The target is a 4-oxalocrotonate tautomerase-like domain-containing protein from Bacillota.

Target sequence: MPVITFDGPKLTKEQKEKITKAFAESASEIIGLPVQAMVTIIRENDLENIGSGNMLLCNINEMK

Starting minibinder: SAEAMYGFPVRVRPGEGEEEGDPEYRRDLRAEEEALRRAFFRGAVRAGVVDPDRPPDVFVYVRASRAEIEAAMERLRAARAAQ

This is the structural model for those sequences.
């Protein structure tokens, strides 16, 4: 049972429904498993809780 | 570029008699990994979850063992043969 993990910002319920559908359908076509075999886990993270390299994501987005 | 932040590691878990990180097994999965990465990014954009004009703040991963993938391919082949 493949597990699709999404780590991103806060989403609306509608956005969560849309990505769950899109991810499961795309994975089903590519891997060749039924969509019912897909598990999608959505993790909502504040950008100050995610680090990239030696900086927090909130600080990287301020660099232009 | 910001596009490089969309990871799609397909993690191969050792089955019986398999070793983690087998180069030939990883090569067998590269096309699937790239296809899923592209499809997930496009799906996230269409859903309004990712703004293609901004640096992405999203990671998407798929975890599937080699055994799970192979079993799925066998089931698909069997279903097609029954039609």
């Amino acid at each position: 049972m493949p597990v699709i993990t999404f780590d991103g910002p806060k989403l609306t319920k509608e956005q969560k429904e849309k990505i769950t559908k899109a991810f499961a359908e795309s994975a089903s076509e590519i891997i060749g498993l039924p969509v019912q075999a897909m598990v999608t886990i959505i993790r909502e993270n504040d950008l100050e809780n995610i680090g990239s390299g030696n900086m927090l994501l909130c600080n990287i987005n301020e660099m232009k | 570029s910001a596009e490089a932040m969309y990871g799609f590691p397909v993690r191969v878990r050792p089955g019986e008699g398999e070793e983690e990180g087998d180069p030939e097994y990883r090569r067998d999965l590269r096309a699937e990994e790239e296809a899923l990465r592209r499809a997930f990014f496009r799906g996230a954009v269409r859903a309004g979850v990712v703004d293609p004009d901004r640096p992405p703040d999203v990671f998407v991963y798929v975890r599937a063992s080699r055994a799970e993938i192979e079993a799925a391919m066998e089931r698909l082949r069997a279903a097609r043969a029954a039609q």

All structures and binding outcomes described here were predicted by computation rather than measured.

The change F40M, in the binder's second helix, was predicted to weaken binding. The phenylalanine had nestled among target residues I4, F23, S26 and A27, whereas with methionine the binder could not be placed reliably. A flexible chain, though hydrophobic, probably filled this site less well than a flat ring. The starting design remained the running best.

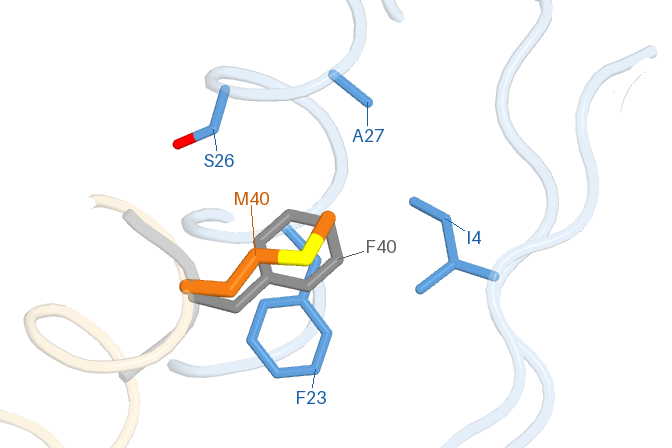
F40M is shown with the old side chain in gray, the new one in orange, and target residues I4, F23, S26 and A27 in blue. Here and below, any dashes link polar atoms that lie close in one sampled model; the text goes by what most predictions agree on, which may be fewer bonds.

With I69G, in the third helix, computed binding stayed about level. The isoleucine had only grazed target I31, and the glycine lay marginally against target M1 and V3. The binder shifted and its F59 lost a backbone hydrogen bond to target D7, yet the large side chain seemed dispensable. The change was not kept.

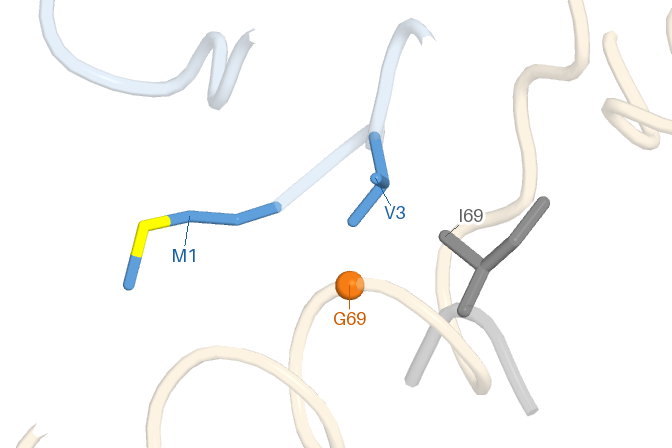
I69G appears near target M1 and V3, with the old binder laid onto the new pose.

A47E, in the second helix, made little difference to predicted affinity and was set aside. Both residues rested against target K18, so offering that lysine an opposite charge brought no evident net benefit. Nearby, binder G48 and V49 lost their contacts with target Q15.

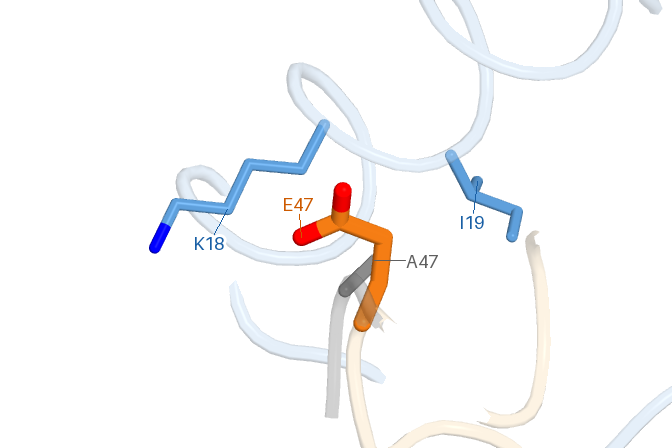
A47E is shown beside target K18 and I19.

A variant combining F40L in the second helix with A72V in the third was expected to reduce affinity and was dropped. Binder F40 had filled the site around target F23, and binder A72 had met target L33, but the new complex was too uncertain to interpret. Loss of the ring would fit the F40M result, although the valine may also have contributed.

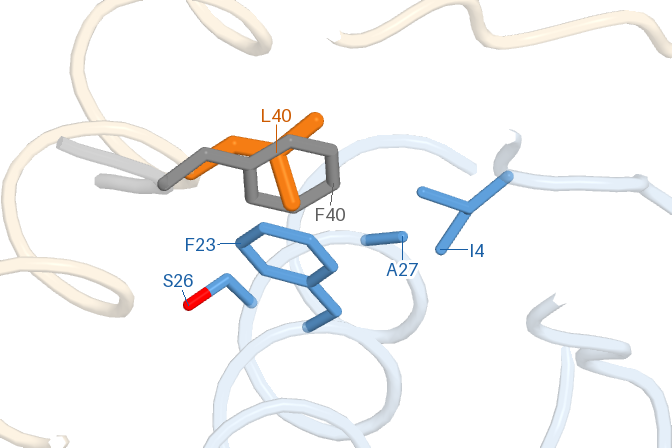
F40L is shown among target I4, F23, S26 and A27.

When the second-helix neighbours were changed together, A39V and F40T, the modelled interaction got far weaker. Binder A39 had lightly brushed target S26 and I30, and no dependable arrangement emerged afterwards. Threonine is much smaller than phenylalanine, and both new residues branch close to the backbone, which helices tend to disfavor. Either change could have hurt, and neither was kept.

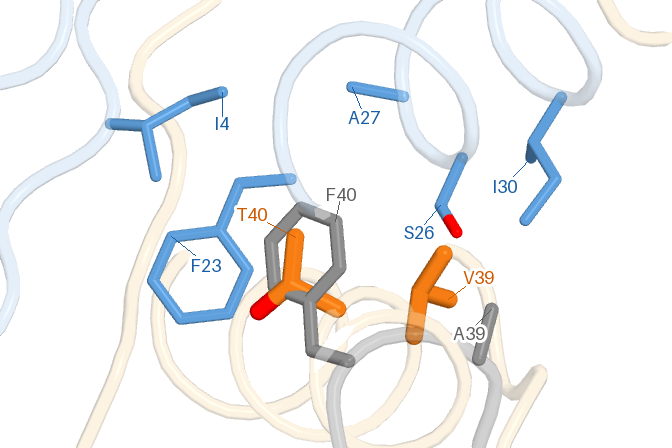
F40T and A39V are shown with target I4, F23, S26, A27 and I30.

Computed binding went down with A44K, also in the second helix, and the change was discarded. The alanine's methyl group had sat against target F23. The lysine variant had no trustworthy placement, but a long, charged side chain plausibly suited this close, nonpolar spot poorly.

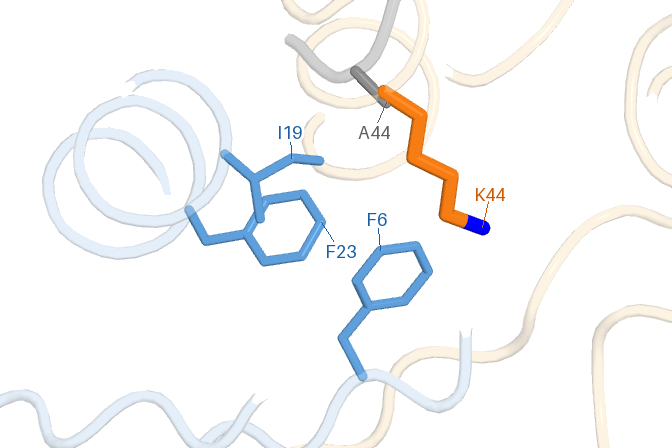
A44K appears with target F6, I19 and F23.

A47L left the modelled interaction about as strong as before and was not adopted. The leucine kept the contact with target K18 and also reached target I19, while binder G48 and V49 again let go of target Q15. Larger side chains at this helix position seemed to fit at the expense of the adjoining loop's contacts.

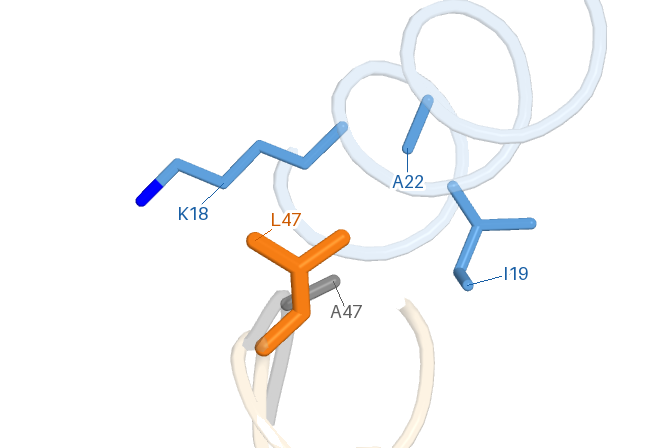
A47L is shown beside target K18, I19 and A22.

V60I, in the binder's second strand, had no clear effect on expected affinity. The valine had touched target F23, whereas the isoleucine met target F6 as the binder shifted. Binder V58 exchanged target F6 for target P9, L47 and L57, and binder V49 lost target I19. The extra carbon apparently rearranged the packing without improving it, so valine stayed.

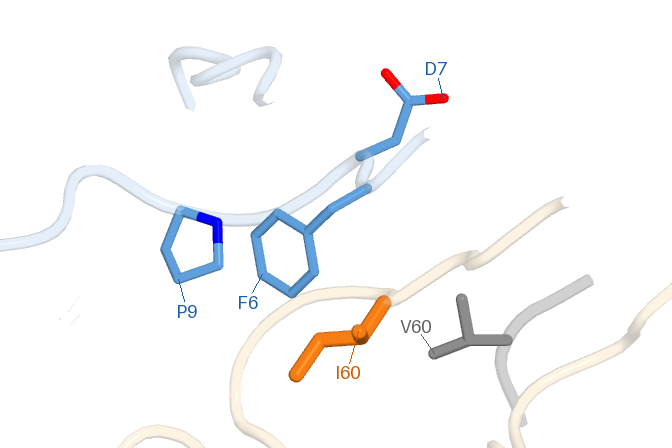
V60I is shown with target F6, D7 and P9, the old binder superimposed on the new pose.

The variant carrying L36F and F40I, both in the second helix, was predicted to bind far more weakly. Binder L36 had lain against target A27 and I30, next to the site held by binder F40, and the altered binder found no convincing position. A ring one helical turn away apparently could not stand in for the original, though the effects of these changes were not separated. Both were dropped.

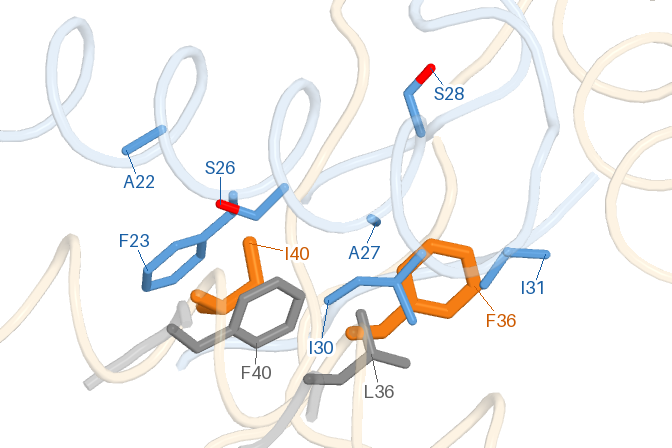
L36F and F40I are laid onto the earlier design's pose, near target F23, S26, A27, I30 and I31.

R75L, in the third helix, left computed binding essentially unchanged and was not retained. Neither side chain engaged the target consistently, so the leucine presumably buried little against it. Binder D57 lost its contact with target P9, and binder E68 its hydrogen bond to the backbone of target M1, at no evident cost.

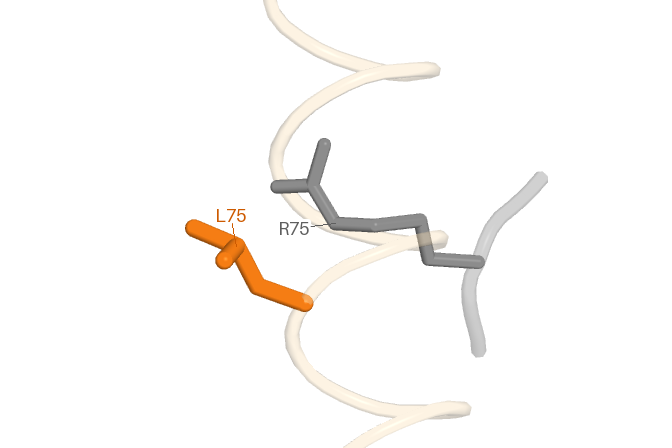
R75L is shown with the old binder laid onto the new pose and no target residue near enough to draw.

R75F was predicted to bind about as tightly as the start, which remained the running best. The ring found no lasting partner, and the same contacts of binder D57 and E68 disappeared. Neither aliphatic nor aromatic bulk seemed useful here.

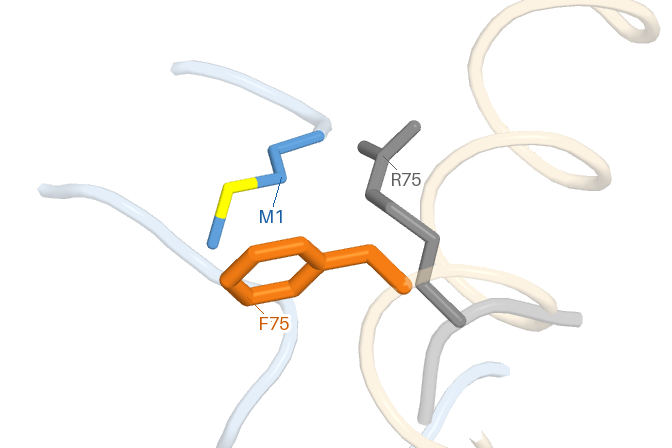
R75F appears with target M1, the old binder superimposed on the new pose.

G48L, in the loop after the second helix, sent computed binding sharply down and was rejected. The glycine's backbone had hydrogen-bonded to target Q15, while the leucine variant could not be positioned with any certainty. Glycine readily adopts backbone angles that strain most residues, and this turn may have required them.

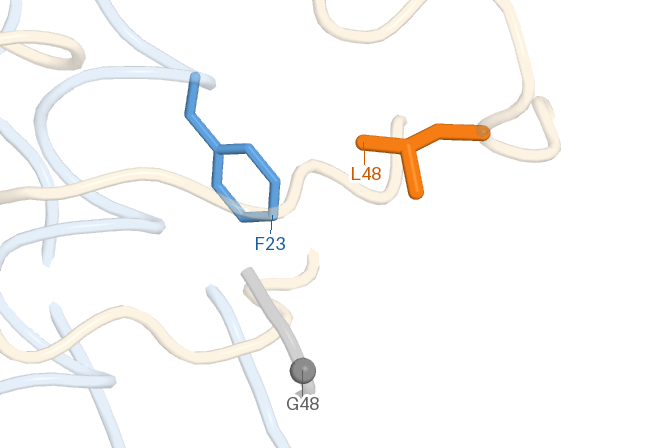
G48L is laid onto the earlier design's pose, with target F23 drawn.

Y61E, in the second strand, was expected to enhance affinity, and this variant became the running best. Tyrosine and glutamate made the same backbone-to-backbone hydrogen bond with target T5, pairing the binder's strand with the target's. The contacts therefore did not explain the gain.

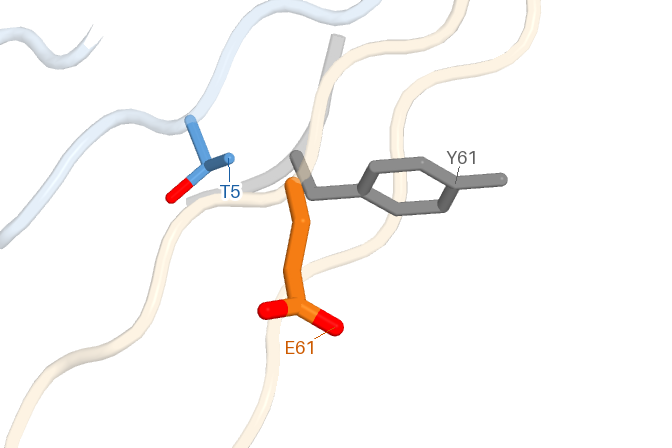
Y61E is shown opposite target T5.

Adding F40Y in the second helix and F59L in the second strand made the modelled interaction much weaker, so neither was carried forward. Binder F59 had paired with the backbone of target D7 and leaned on target L57; the variant's contacts could not be read reliably. Tyrosine's hydroxyl may have been unwelcome in the largely nonpolar site around target F23, but F59L could have shared the blame.

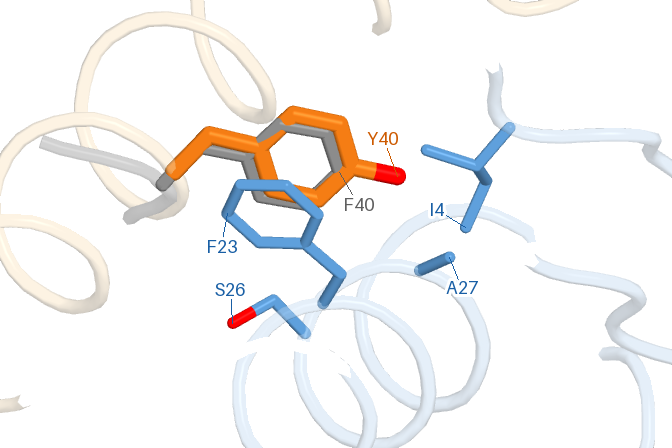
F40Y is shown among target I4, F23, S26 and A27.

With E32L, in the second helix, the binder was predicted to bind far more tightly, and the change joined Y61E in the running best. Both side chains only skimmed target I30, but binder A47 now reached target I19, and binder R75 hydrogen-bonded to the backbone of target E29. Removing a charge beside a hydrophobic patch may have helped the helices settle, though the slight direct contact left the size of the gain unexplained.

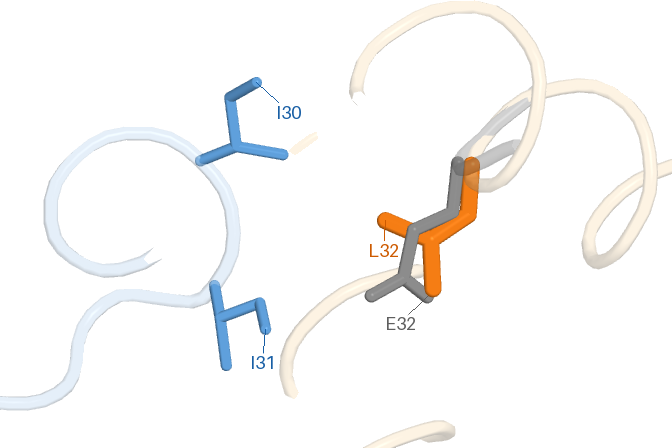
E32L appears near target I30 and I31.

Computed binding held steady with F59Q, in the second strand, and the change was not kept. Glutamine preserved the backbone hydrogen bond to target D7 but gave up the contact that the ring made with target I50 in the running best. This suggested that strand pairing mattered more here than the aromatic side chain.

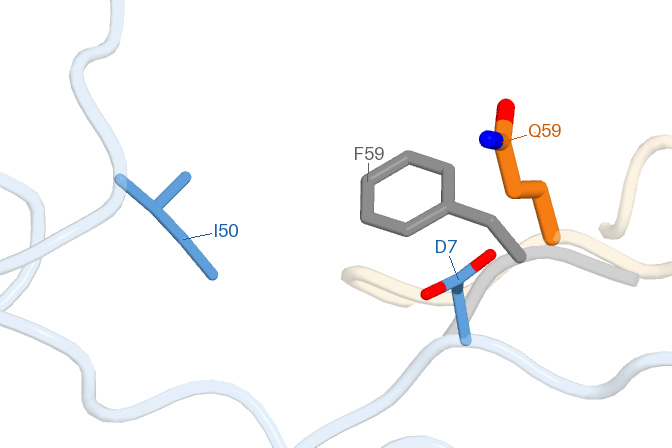
F59Q is shown with target D7 and I50.

The loop change G48N neither raised nor lowered expected affinity appreciably, and glycine stayed. The backbone hydrogen bond to target Q15 survived. Asparagine takes up glycine-like turn geometry more easily than leucine does, which could explain why these replacements fared so differently.

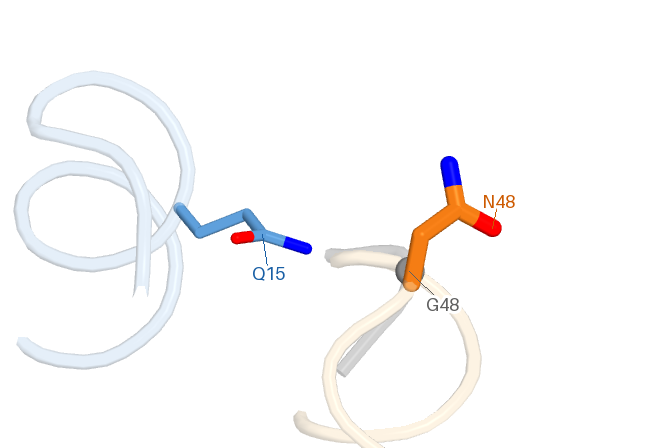
G48N is shown beside target Q15.

G15E and D57H, both in loops, together strengthened the modelled interaction and entered the running best. Binder D57 had touched target P9, whereas the histidine hydrogen-bonded to target S52 and lay against both it and target L57. Binder position 15 went from no regular contact to a glancing one with target M1. Elsewhere, binder V60 gained target F6 and binder A47 lost target I19. Histidine's ring can both pack and hydrogen-bond, which offered a plausible explanation, but neither change was tested alone.

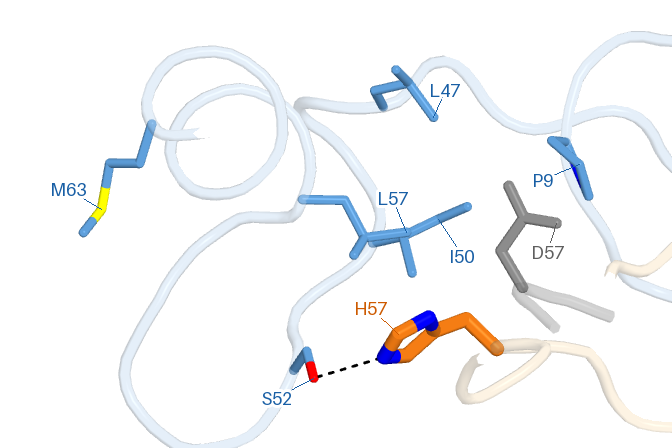
D57H is shown with target P9, L47, I50, S52, L57 and M63.

E61L, in the second strand, was predicted to bind about as well as the running best and was not adopted. The backbone hydrogen bond to target T5 persisted, and binder V62 gained a contact with target I4. Since leucine served as well as glutamate, the earlier gain at this position may have come from removing tyrosine rather than adding a charge.

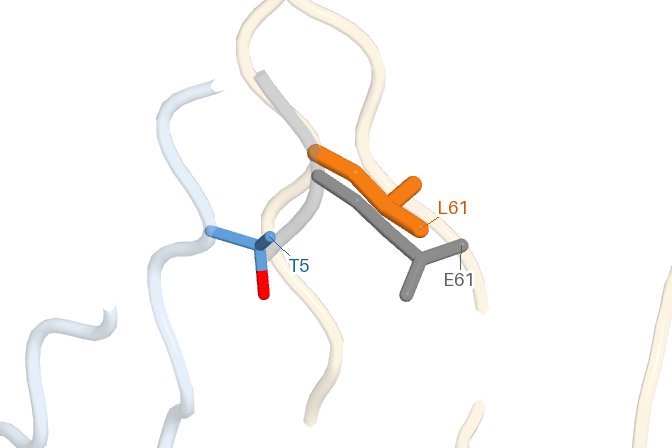
E61L is shown opposite target T5.

The best design overall carried G15E, E32L, D57H and Y61E. Its interface was modelled with confidence, and it was predicted to bind far more tightly than the start.

Final sequence: SAEAMYGFPVRVRPEEGEEEGDPEYRRDLRALEEALRRAFFRGAVRAGVVDPDRPPHVFVEVRASRAEIEAAMERLRAARAAQ

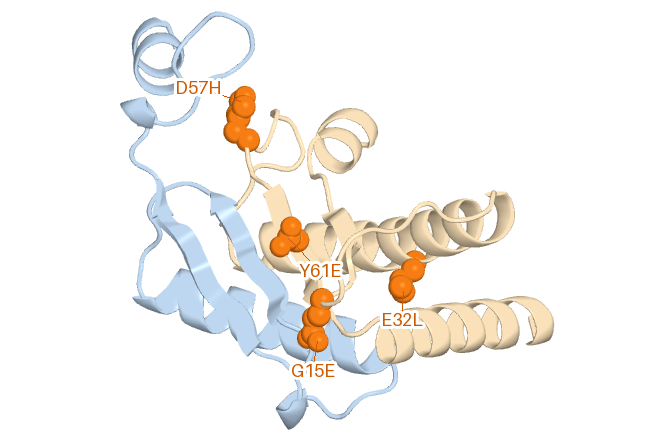
The final complex is shown with the target in pale blue, the binder in pale orange, and the side chains that differ from the start as orange spheres.

Against this target, the predictions favored a binder that paired a strand with the target's strand and laid a hydrophobic helix face alongside. Binder positions 59, 61 and 63 made backbone hydrogen bonds to target D7, T5 and V3. Position 59 accepted phenylalanine or glutamine, and 61 did best with glutamate or leucine. Nonpolar binder residues V49, V58 and V60 gathered around target F6. On the helix, binder A35 and L36 covered target I30, leucine was preferred to glutamate at 32, and F40 filled the site formed by target I4, F23, S26 and A27. At the edges, binder E68 and R75 bonded to the target's backbone, and binder H57, favored in combination with E15, reached target S52.

The predictions also favored keeping phenylalanine at binder position 40, since every variant that replaced it, alone or with another change, had lower computed binding. They argued against lysine in place of the small alanine at 44, tyrosine at 61, and leucine at 48, where the turn was better served by glycine or asparagine.